The target is a DUF2958 domain-containing protein from an unclassified Sphingomonas, possibly a single domain of it.

Target sequence: MKDYFSDEELALLVENGRRSAAEPDFDPVPVARLFVPDGAASWLLTEIDPSDLDLAYGLCDAGIGLPEEGYFRLTALARPTGVLGAAAERDLRWRAPPGLTLSTFARLAAAAGRIIV

Starting minibinder sequence: STRPLSLEEILEKAERDFAEFPFATSFKVDFYALLAQGDLASAQTMLEAQAARLRRRHDAEERR

A model of the two together, with the target as the first chain:
Amino acid sequence: MKDYFSDEELALLVENGRRSAAEPDFDPVPVARLFVPDGAASWLLTEIDPSDLDLAYGLCDAGIGLPEEGYFRLTALARPTGVLGAAAERDLRWRAPPGLTLSTFARLAAAAGRIIV
Amino acid sequence: STRPLSLEEILEKAERDFAEFPFATSFKVDFYALLAQGDLASAQTMLEAQAARLRRRHDAEERR
Repeated sequence: MKDYFSDEELALLVENGRRSAAEPDFDPVPVARLFVPDGAASWLLTEIDPSDLDLAYGLCDAGIGLPEEGYFRLTALARPTGVLGAAAERDLRWRAPPGLTLSTFARLAAAAGRIIV
Repeated sequence: STRPLSLEEILEKAERDFAEFPFATSFKVDFYALLAQGDLASAQTMLEAQAARLRRRHDAEERR
């Protein structure tokens, strides 16, 4: 499986996962973007589960016009033979604008039919 | 997380959860793909996490 995150990024994703379990209204800024090279699928990640580091949460755009928030598995995105056609890659140049939270990205994406970054 | 569930038990839980809350289409596709691959544990834990999150938000909204 690809190593998508620095130690600092992983720690933040896990802390967001811990906060999300305790605070239903917690709405953090995305930490990382993943995408399929030469494909339409992409993800904005805010959380990784503290007790299951394969279990991520964020805004998912499978390239079918229905971007939606939810849980997904990082190993599923990393497999080169999955339904995506190629393994997802980390977008190392992308950073979320300060204060632009996941729910805002989701609302913009729903209006556009795809994640807008 | 609960004990490991059988395929039939996971499907029954999914039927109840999907009737109670709106789940993303991409989530359902991923969930059924895990079941088709025989990875029941990954499917179960993913379903449990998503259902619990939707319930927490629903409960918080009702208390306001």

All structures here are predictions, and every outcome is computed from them rather than measured.

## Round 1: Arg53 to Leu

Mutating Arg53 to Leu, in binder helix 3, is predicted to destabilize the complex greatly. In the starting design, the first parent, the arginine forms a salt bridge with target Glu47, hydrogen-bonds to Ser20, Tyr57 and Tyr71, and lies against both tyrosines. The variant has no reliably modelled binding mode, possibly because leucine offers neither a polar group nor a flat face to these residues.

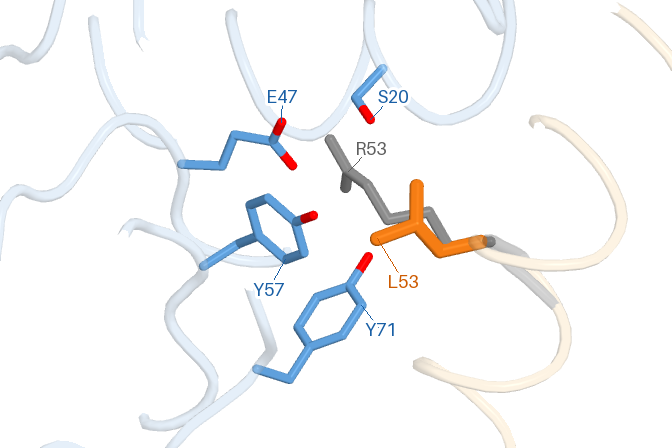
Arg53 (gray) to Leu (orange), overlaid on the parent's pose, with target Ser20, Glu47, Tyr57 and Tyr71 in blue. Each close-up shows one of several predicted models, with close polar atoms joined by dashes; the text follows the consensus of the predictions, so the two can differ.

## Round 2: Arg56 to Gln

A large predicted destabilization follows from changing Arg56 to Gln, one turn further along helix 3. The arginine rests against Ala21 in a target helix, and with glutamine the binder cannot be placed with confidence. That modest contact does not account for so large an effect.

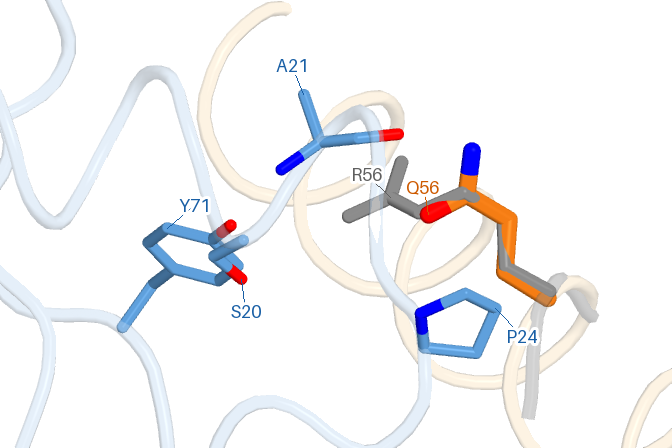
Arg56 to Gln, overlaid on the parent's pose, with target Ser20, Ala21, Pro24 and Tyr71.

## Round 3: Gln50 to Leu

Gln50 to Leu, also in helix 3, is predicted to destabilize the complex. The glutamine lies against Tyr71 on a target strand and hydrogen-bonds to its backbone. Leucine cannot make that bond, which may be why the variant's position on the target becomes uncertain.

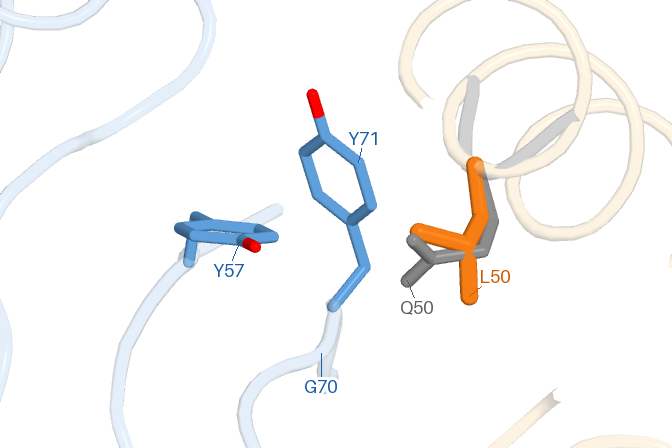
Gln50 to Leu, with target Tyr57, Gly70 and Tyr71.

## Round 4: Ala24 to Tyr

The complex is predicted to lose stability when Ala24 is mutated to Tyr. This alanine sits in the binder loop before helix 2, touching target Glu68. No dependable pose emerges for the variant, so a bulky ring may be hard to accommodate this close to the target's strand.

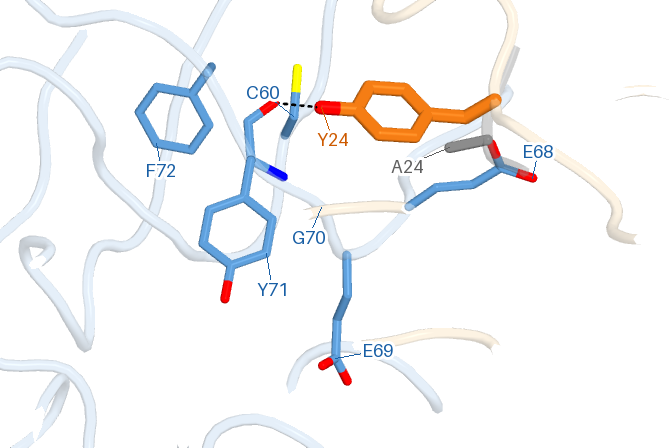
Ala24 to Tyr, with target Cys60, Glu68, Glu69, Gly70, Tyr71 and Phe72.

## Round 5: Arg56 to Ile

Changing Arg56 to Ile is predicted to destabilize the complex severely. Isoleucine could in principle supply a nonpolar contact like the arginine's with target Ala21, yet the binding mode is again unresolved. Arginine's length or charge may matter, though the contacts do not show how.

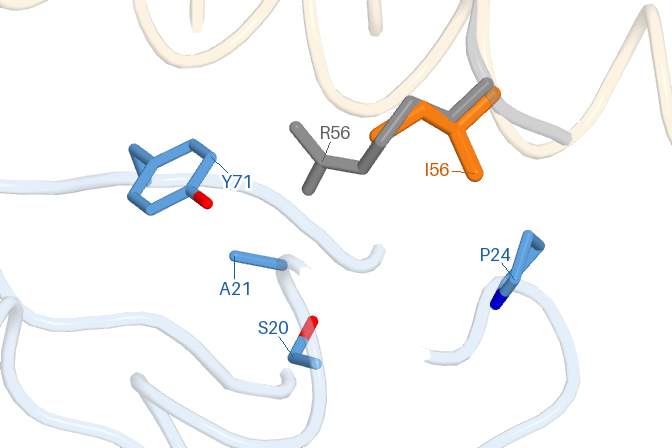
Arg56 to Ile, overlaid on the parent's pose, with target Ser20, Ala21, Pro24 and Tyr71.

## Round 6: Thr25 to Glu

Thr25 to Glu, at the start of helix 2, leaves predicted stability about the same. The threonine's backbone hydrogen-bonds to target Glu68, whereas the glutamate only grazes that residue, and binder Phe27 loses its contact with target Tyr71. Neither contact appears indispensable in this design. The mutation is not kept.

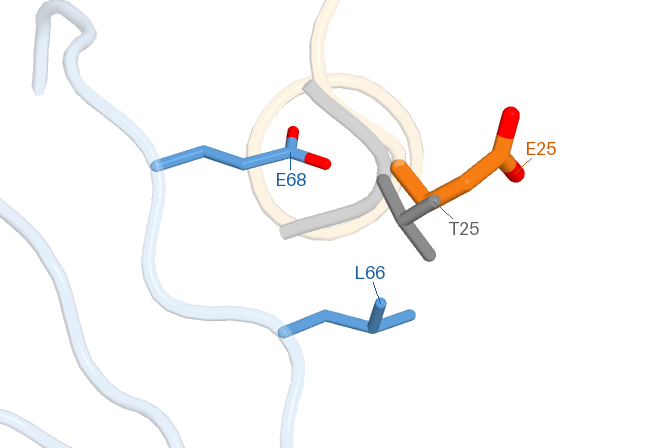
Thr25 to Glu, with target Leu66 and Glu68.

## Round 7: Ser26 to Gln

Mutating Ser26 to Gln, in helix 2, is predicted to stabilize the complex greatly. Serine hardly reaches target Cys60, while glutamine settles against both Cys60 and Ala62. The longer side chain probably closes a gap at the interface, with its methylene groups providing contact surface. This variant becomes the parent.

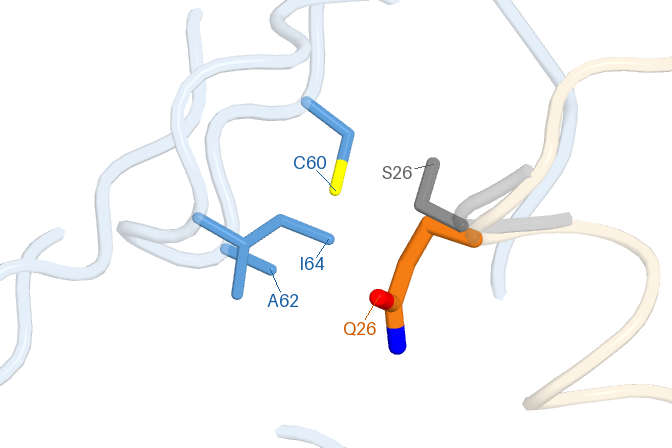
Ser26 to Gln, with target Cys60, Ala62 and Ile64.

## Round 8: Thr25 to Val

Predicted stability is essentially unchanged by Thr25 to Val. In the new parent, the threonine touches target Leu66 and makes its backbone hydrogen bond to Glu68, and the similarly shaped valine does both. The hydroxyl group therefore seems dispensable here. The parent retains threonine.

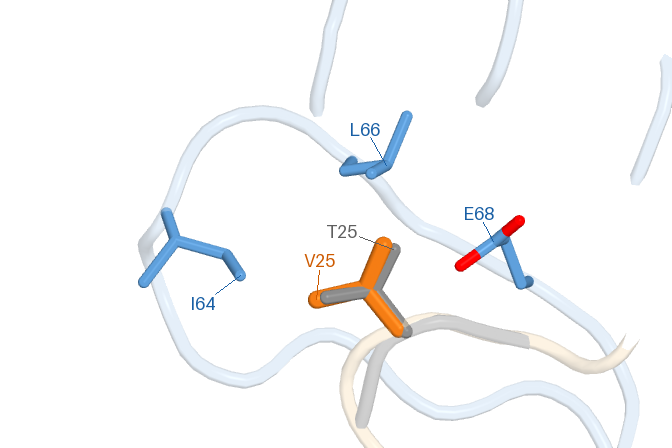
Thr25 to Val, with target Ile64, Leu66 and Glu68.

## Round 9: Arg53 to Ile

Arg53 to Ile brings a steep fall in the predicted stability of the complex. In this parent, the arginine pairs with target Glu47, hydrogen-bonds to Ser20 and Tyr71, and contacts Tyr57 and Tyr71. Like leucine, isoleucine yields no trustworthy pose, which suggests that a branched hydrocarbon is a poor match for this polar, aromatic site.

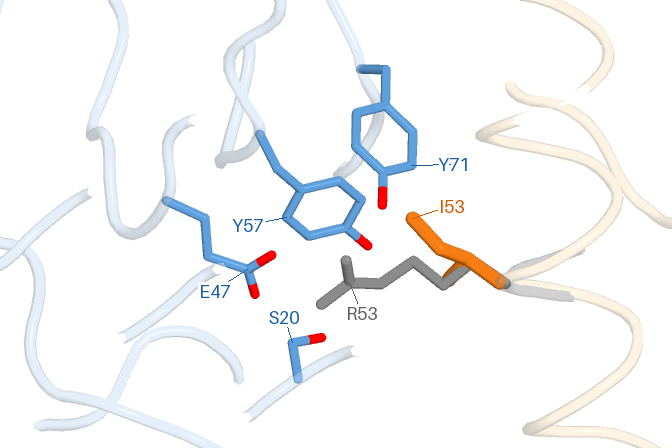
Arg53 to Ile, overlaid on the parent's pose, with target Ser20, Glu47, Tyr57 and Tyr71.

## Round 10: Arg56 to Tyr

With Arg56 mutated to Tyr, the complex is predicted to be far less stable. The arginine's contact with target Ala21 gives way to an uncertain placement of the whole binder. Amide, aliphatic and aromatic replacements all fare alike, pointing to a need for arginine's particular properties that the contacts leave unexplained.

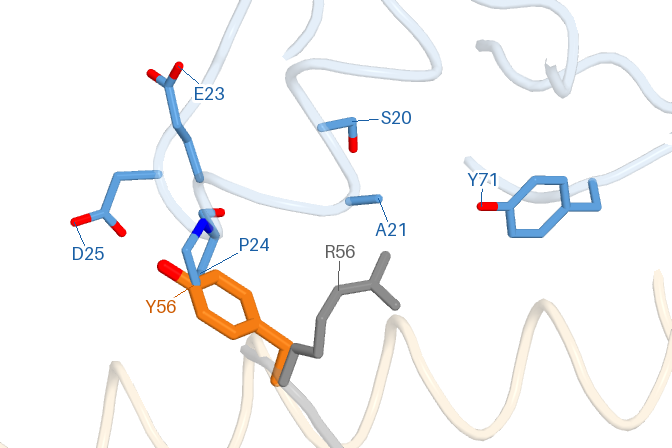
Arg56 to Tyr, overlaid on the parent's pose, with target Ser20, Ala21, Glu23, Pro24, Asp25 and Tyr71.

## Round 11: Met46 to Leu

Met46 to Leu, in helix 3, is predicted to destabilize the complex. The methionine reaches target Leu55 in this parent, whereas leucine meets Tyr71 and Phe72 instead. Helix 2 also loses contacts: binder Thr25 with target Glu68, binder Gln26 with target Cys60, and binder Phe27 with target Tyr71. The shorter, branched side chain may alter how the binder sits on the strands.

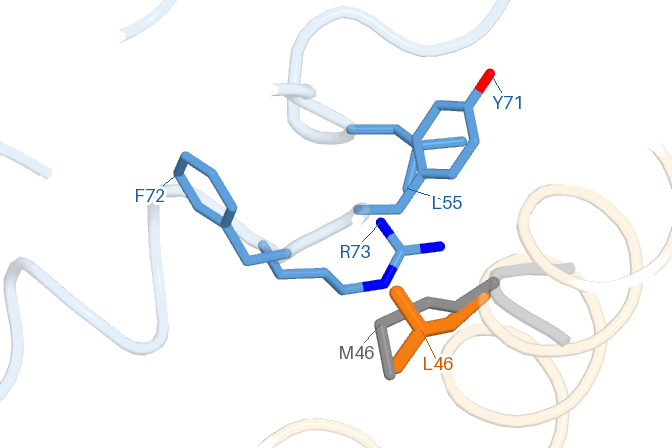
Met46 to Leu, with target Leu55, Tyr71, Phe72 and Arg73.

## Round 12: Met46 to His

Changing Met46 to His is predicted to destabilize the complex strongly. Where methionine gives a nonpolar contact with target Leu55, histidine leaves the binder without a well-defined pose. A rigid, polar ring plausibly fits this largely hydrophobic patch less well than a flexible, nonpolar chain.

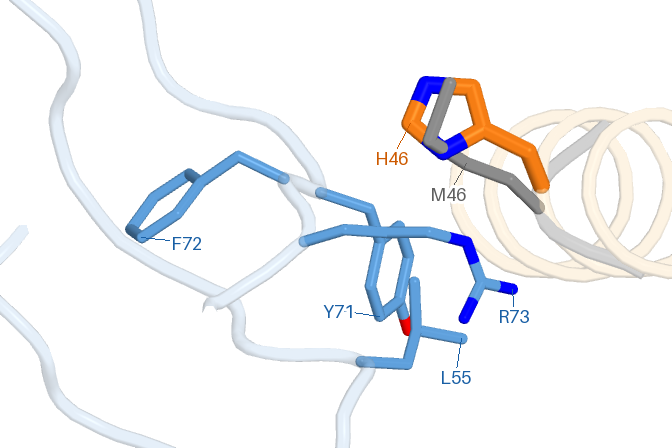
Met46 to His, with target Leu55, Tyr71, Phe72 and Arg73.

## Round 13: Gln50 to Asn

Shortening Gln50 to Asn lowers the predicted stability of the complex. Asparagine still touches target Tyr71 but no longer hydrogen-bonds to its backbone. Elsewhere, binder Thr25 gains a hydrogen bond to target Glu68, and binder Gln26 and Asp30 meet target Phe72. However, Gln26 leaves target Ala62, and binder Ser42 and Thr45 lose contacts with target Arg73. Together with the leucine result, this suggests that position 50 needs both an amide and enough length to reach the target backbone.

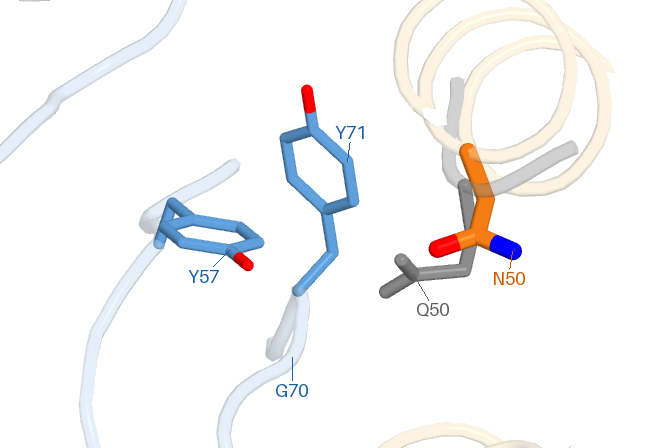
Gln50 to Asn, with target Tyr57, Gly70 and Tyr71.

## Round 14: Thr45 to Arg

Thr45 to Arg, in helix 3, is predicted to stabilize the complex. The threonine hydrogen-bonds to target Arg73. Arginine instead extends to an acidic target loop, forming a salt bridge with Asp49, a hydrogen bond with Ser51 and a contact with Asp52. A long, positive side chain complements this loop, which probably explains the gain.

Binder Asp30 now lies against target Arg73 and hydrogen-bonds to its backbone, and binder Thr25 adds a hydrogen bond to target Glu68. Binder Gln26 loses its contact with target Ala62, and binder Ser42 no longer packs against Arg73. The variant, carrying Gln26 and Arg45, becomes the parent.

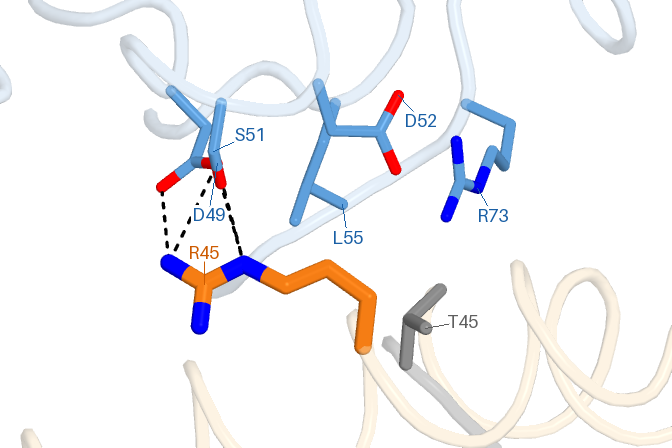
Thr45 to Arg, with target Asp49, Ser51, Asp52, Leu55 and Arg73.

## Round 15: Phe27 to Met

Mutating Phe27 to Met, in helix 2, makes little difference to predicted stability. Both side chains lie against target Tyr71, so an aromatic ring seems unnecessary for this contact. Binder Met46 shifts from target Phe72 to Tyr71, while hydrogen bonds are lost from binder Arg45 to target Ser51 and from binder Gln50 to the Tyr71 backbone. The parent keeps phenylalanine.

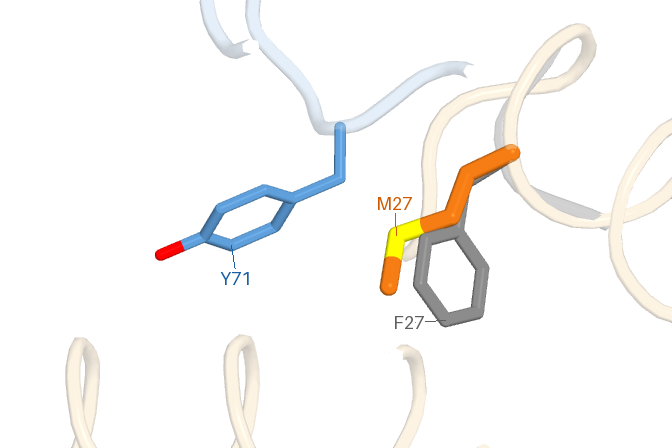
Phe27 to Met, with target Tyr71.

## Round 16: Met46 to Gln

A large destabilization of the complex is predicted for Met46 to Gln. In this parent, methionine contacts target Leu55, Phe72 and Arg73. Glutamine keeps the Leu55 contact and hydrogen-bonds to Arg73 but loses Phe72. Binder Thr25 and Asp30 each lose a hydrogen bond, to target Glu68 and Arg73 respectively, and binder Phe27 parts from target Tyr71. Since glutamine has methionine's approximate length and leucine its hydrophobicity, the site appears to want both properties together.

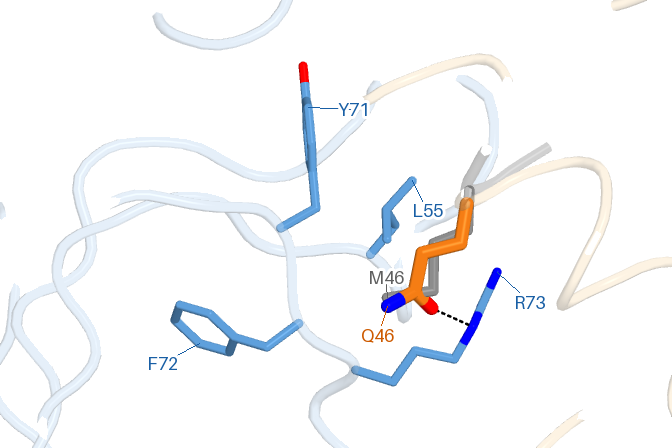
Met46 to Gln, with target Leu55, Tyr71, Phe72 and Arg73.

## Round 17: Phe23 to Gln

The complex is predicted to be about as stable after Phe23 to Gln as before. Either side chain in this binder loop only brushes target Glu68, which probably explains the tolerance. Binder Gln26 gains a contact with target Phe72 as binder Met46 loses one, and binder Gln50 loses its bond to the target's Tyr71 backbone. Here and in round 15 that bond disappears without evident cost, so it may be only part of what Gln50 contributes. The mutation is not carried forward.

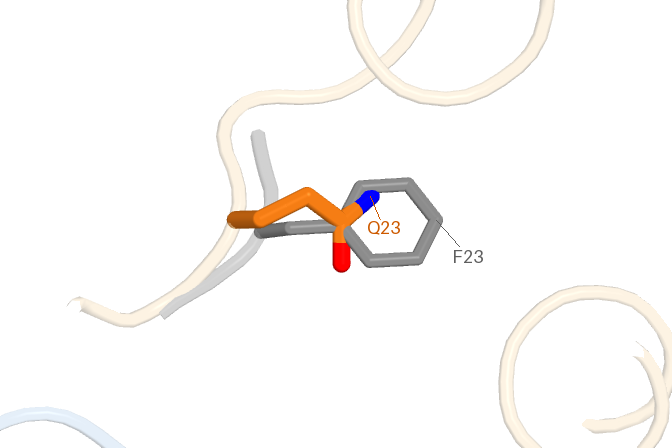
Phe23 to Gln, with no target residue close enough to be drawn.

## Round 18: Gln37 to Glu

Changing Gln37 to Glu, in helix 2, is predicted to stabilize the complex. Although the glutamine hydrogen-bonds to Arg79 on a target loop in the starting design, it scarcely touches that residue in this parent, and the same is true of glutamate. Direct contacts thus do not explain the gain, though longer-range attraction between the opposite charges may contribute. This variant becomes the parent.

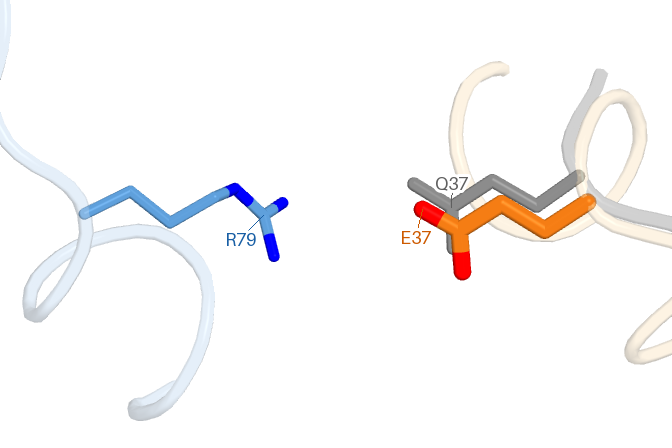
Gln37 to Glu, with target Arg79.

## Round 19: Arg53 to His

Arg53 to His has no appreciable effect on predicted stability. Histidine gives up the arginine's salt bridge with target Glu47 and its hydrogen bonds to Ser20 and Tyr71, but hydrogen-bonds to Tyr57 and stays against both tyrosines. The salt bridge thus seems dispensable, at least in this parent. Unlike leucine and isoleucine, tested in earlier parents, histidine shares arginine's flat, hydrogen-bonding group, which may be what the site requires. The parent retains arginine.

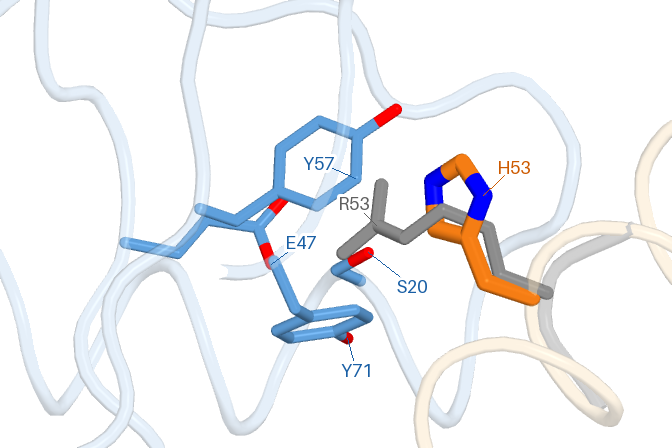
Arg53 to His, with target Ser20, Glu47, Tyr57 and Tyr71.

## The final design

The best design is the round 18 variant, which combines Ser26 to Gln, Thr45 to Arg and Gln37 to Glu. Its interface is confidently modelled, and its complex is predicted to be far more stable than that of the starting design.

Final sequence: STRPLSLEEILEKAERDFAEFPFATQFKVDFYALLAEGDLASAQRMLEAQAARLRRRHDAEERR

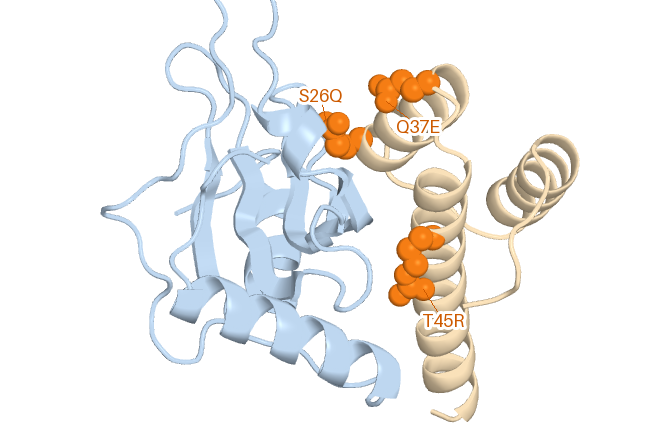
The final complex, with the target in pale blue, the binder in pale orange and the side chains that differ from the start as orange spheres.

The predictions favor a binder whose helix 3 covers the target's strands around Leu55, Tyr57 and Tyr71 to Arg73. Binder position 46 does best with long, flexible, nonpolar methionine, and position 50 with glutamine that can reach the target's Tyr71 backbone. Position 53 suits a flat, polar group against the target's tyrosines, either arginine or histidine. Position 56 favors arginine over every replacement tried; in the final model it touches target Ala21 and hydrogen-bonds to the Ser20 backbone.

Around this core, the predicted gains come from glutamine at binder position 26 reaching target Cys60, arginine at 45 facing the target's Asp49 to Asp52 loop, and, for less clear reasons, glutamate at 37 near target Arg79. Binder positions 23, 25 and 27 tolerate the replacements tested. The predictions argue against a bulky ring at 24, leucine or polar residues at 46, leucine or a shorter amide at 50, branched hydrocarbons at 53, and giving up the arginine at 56.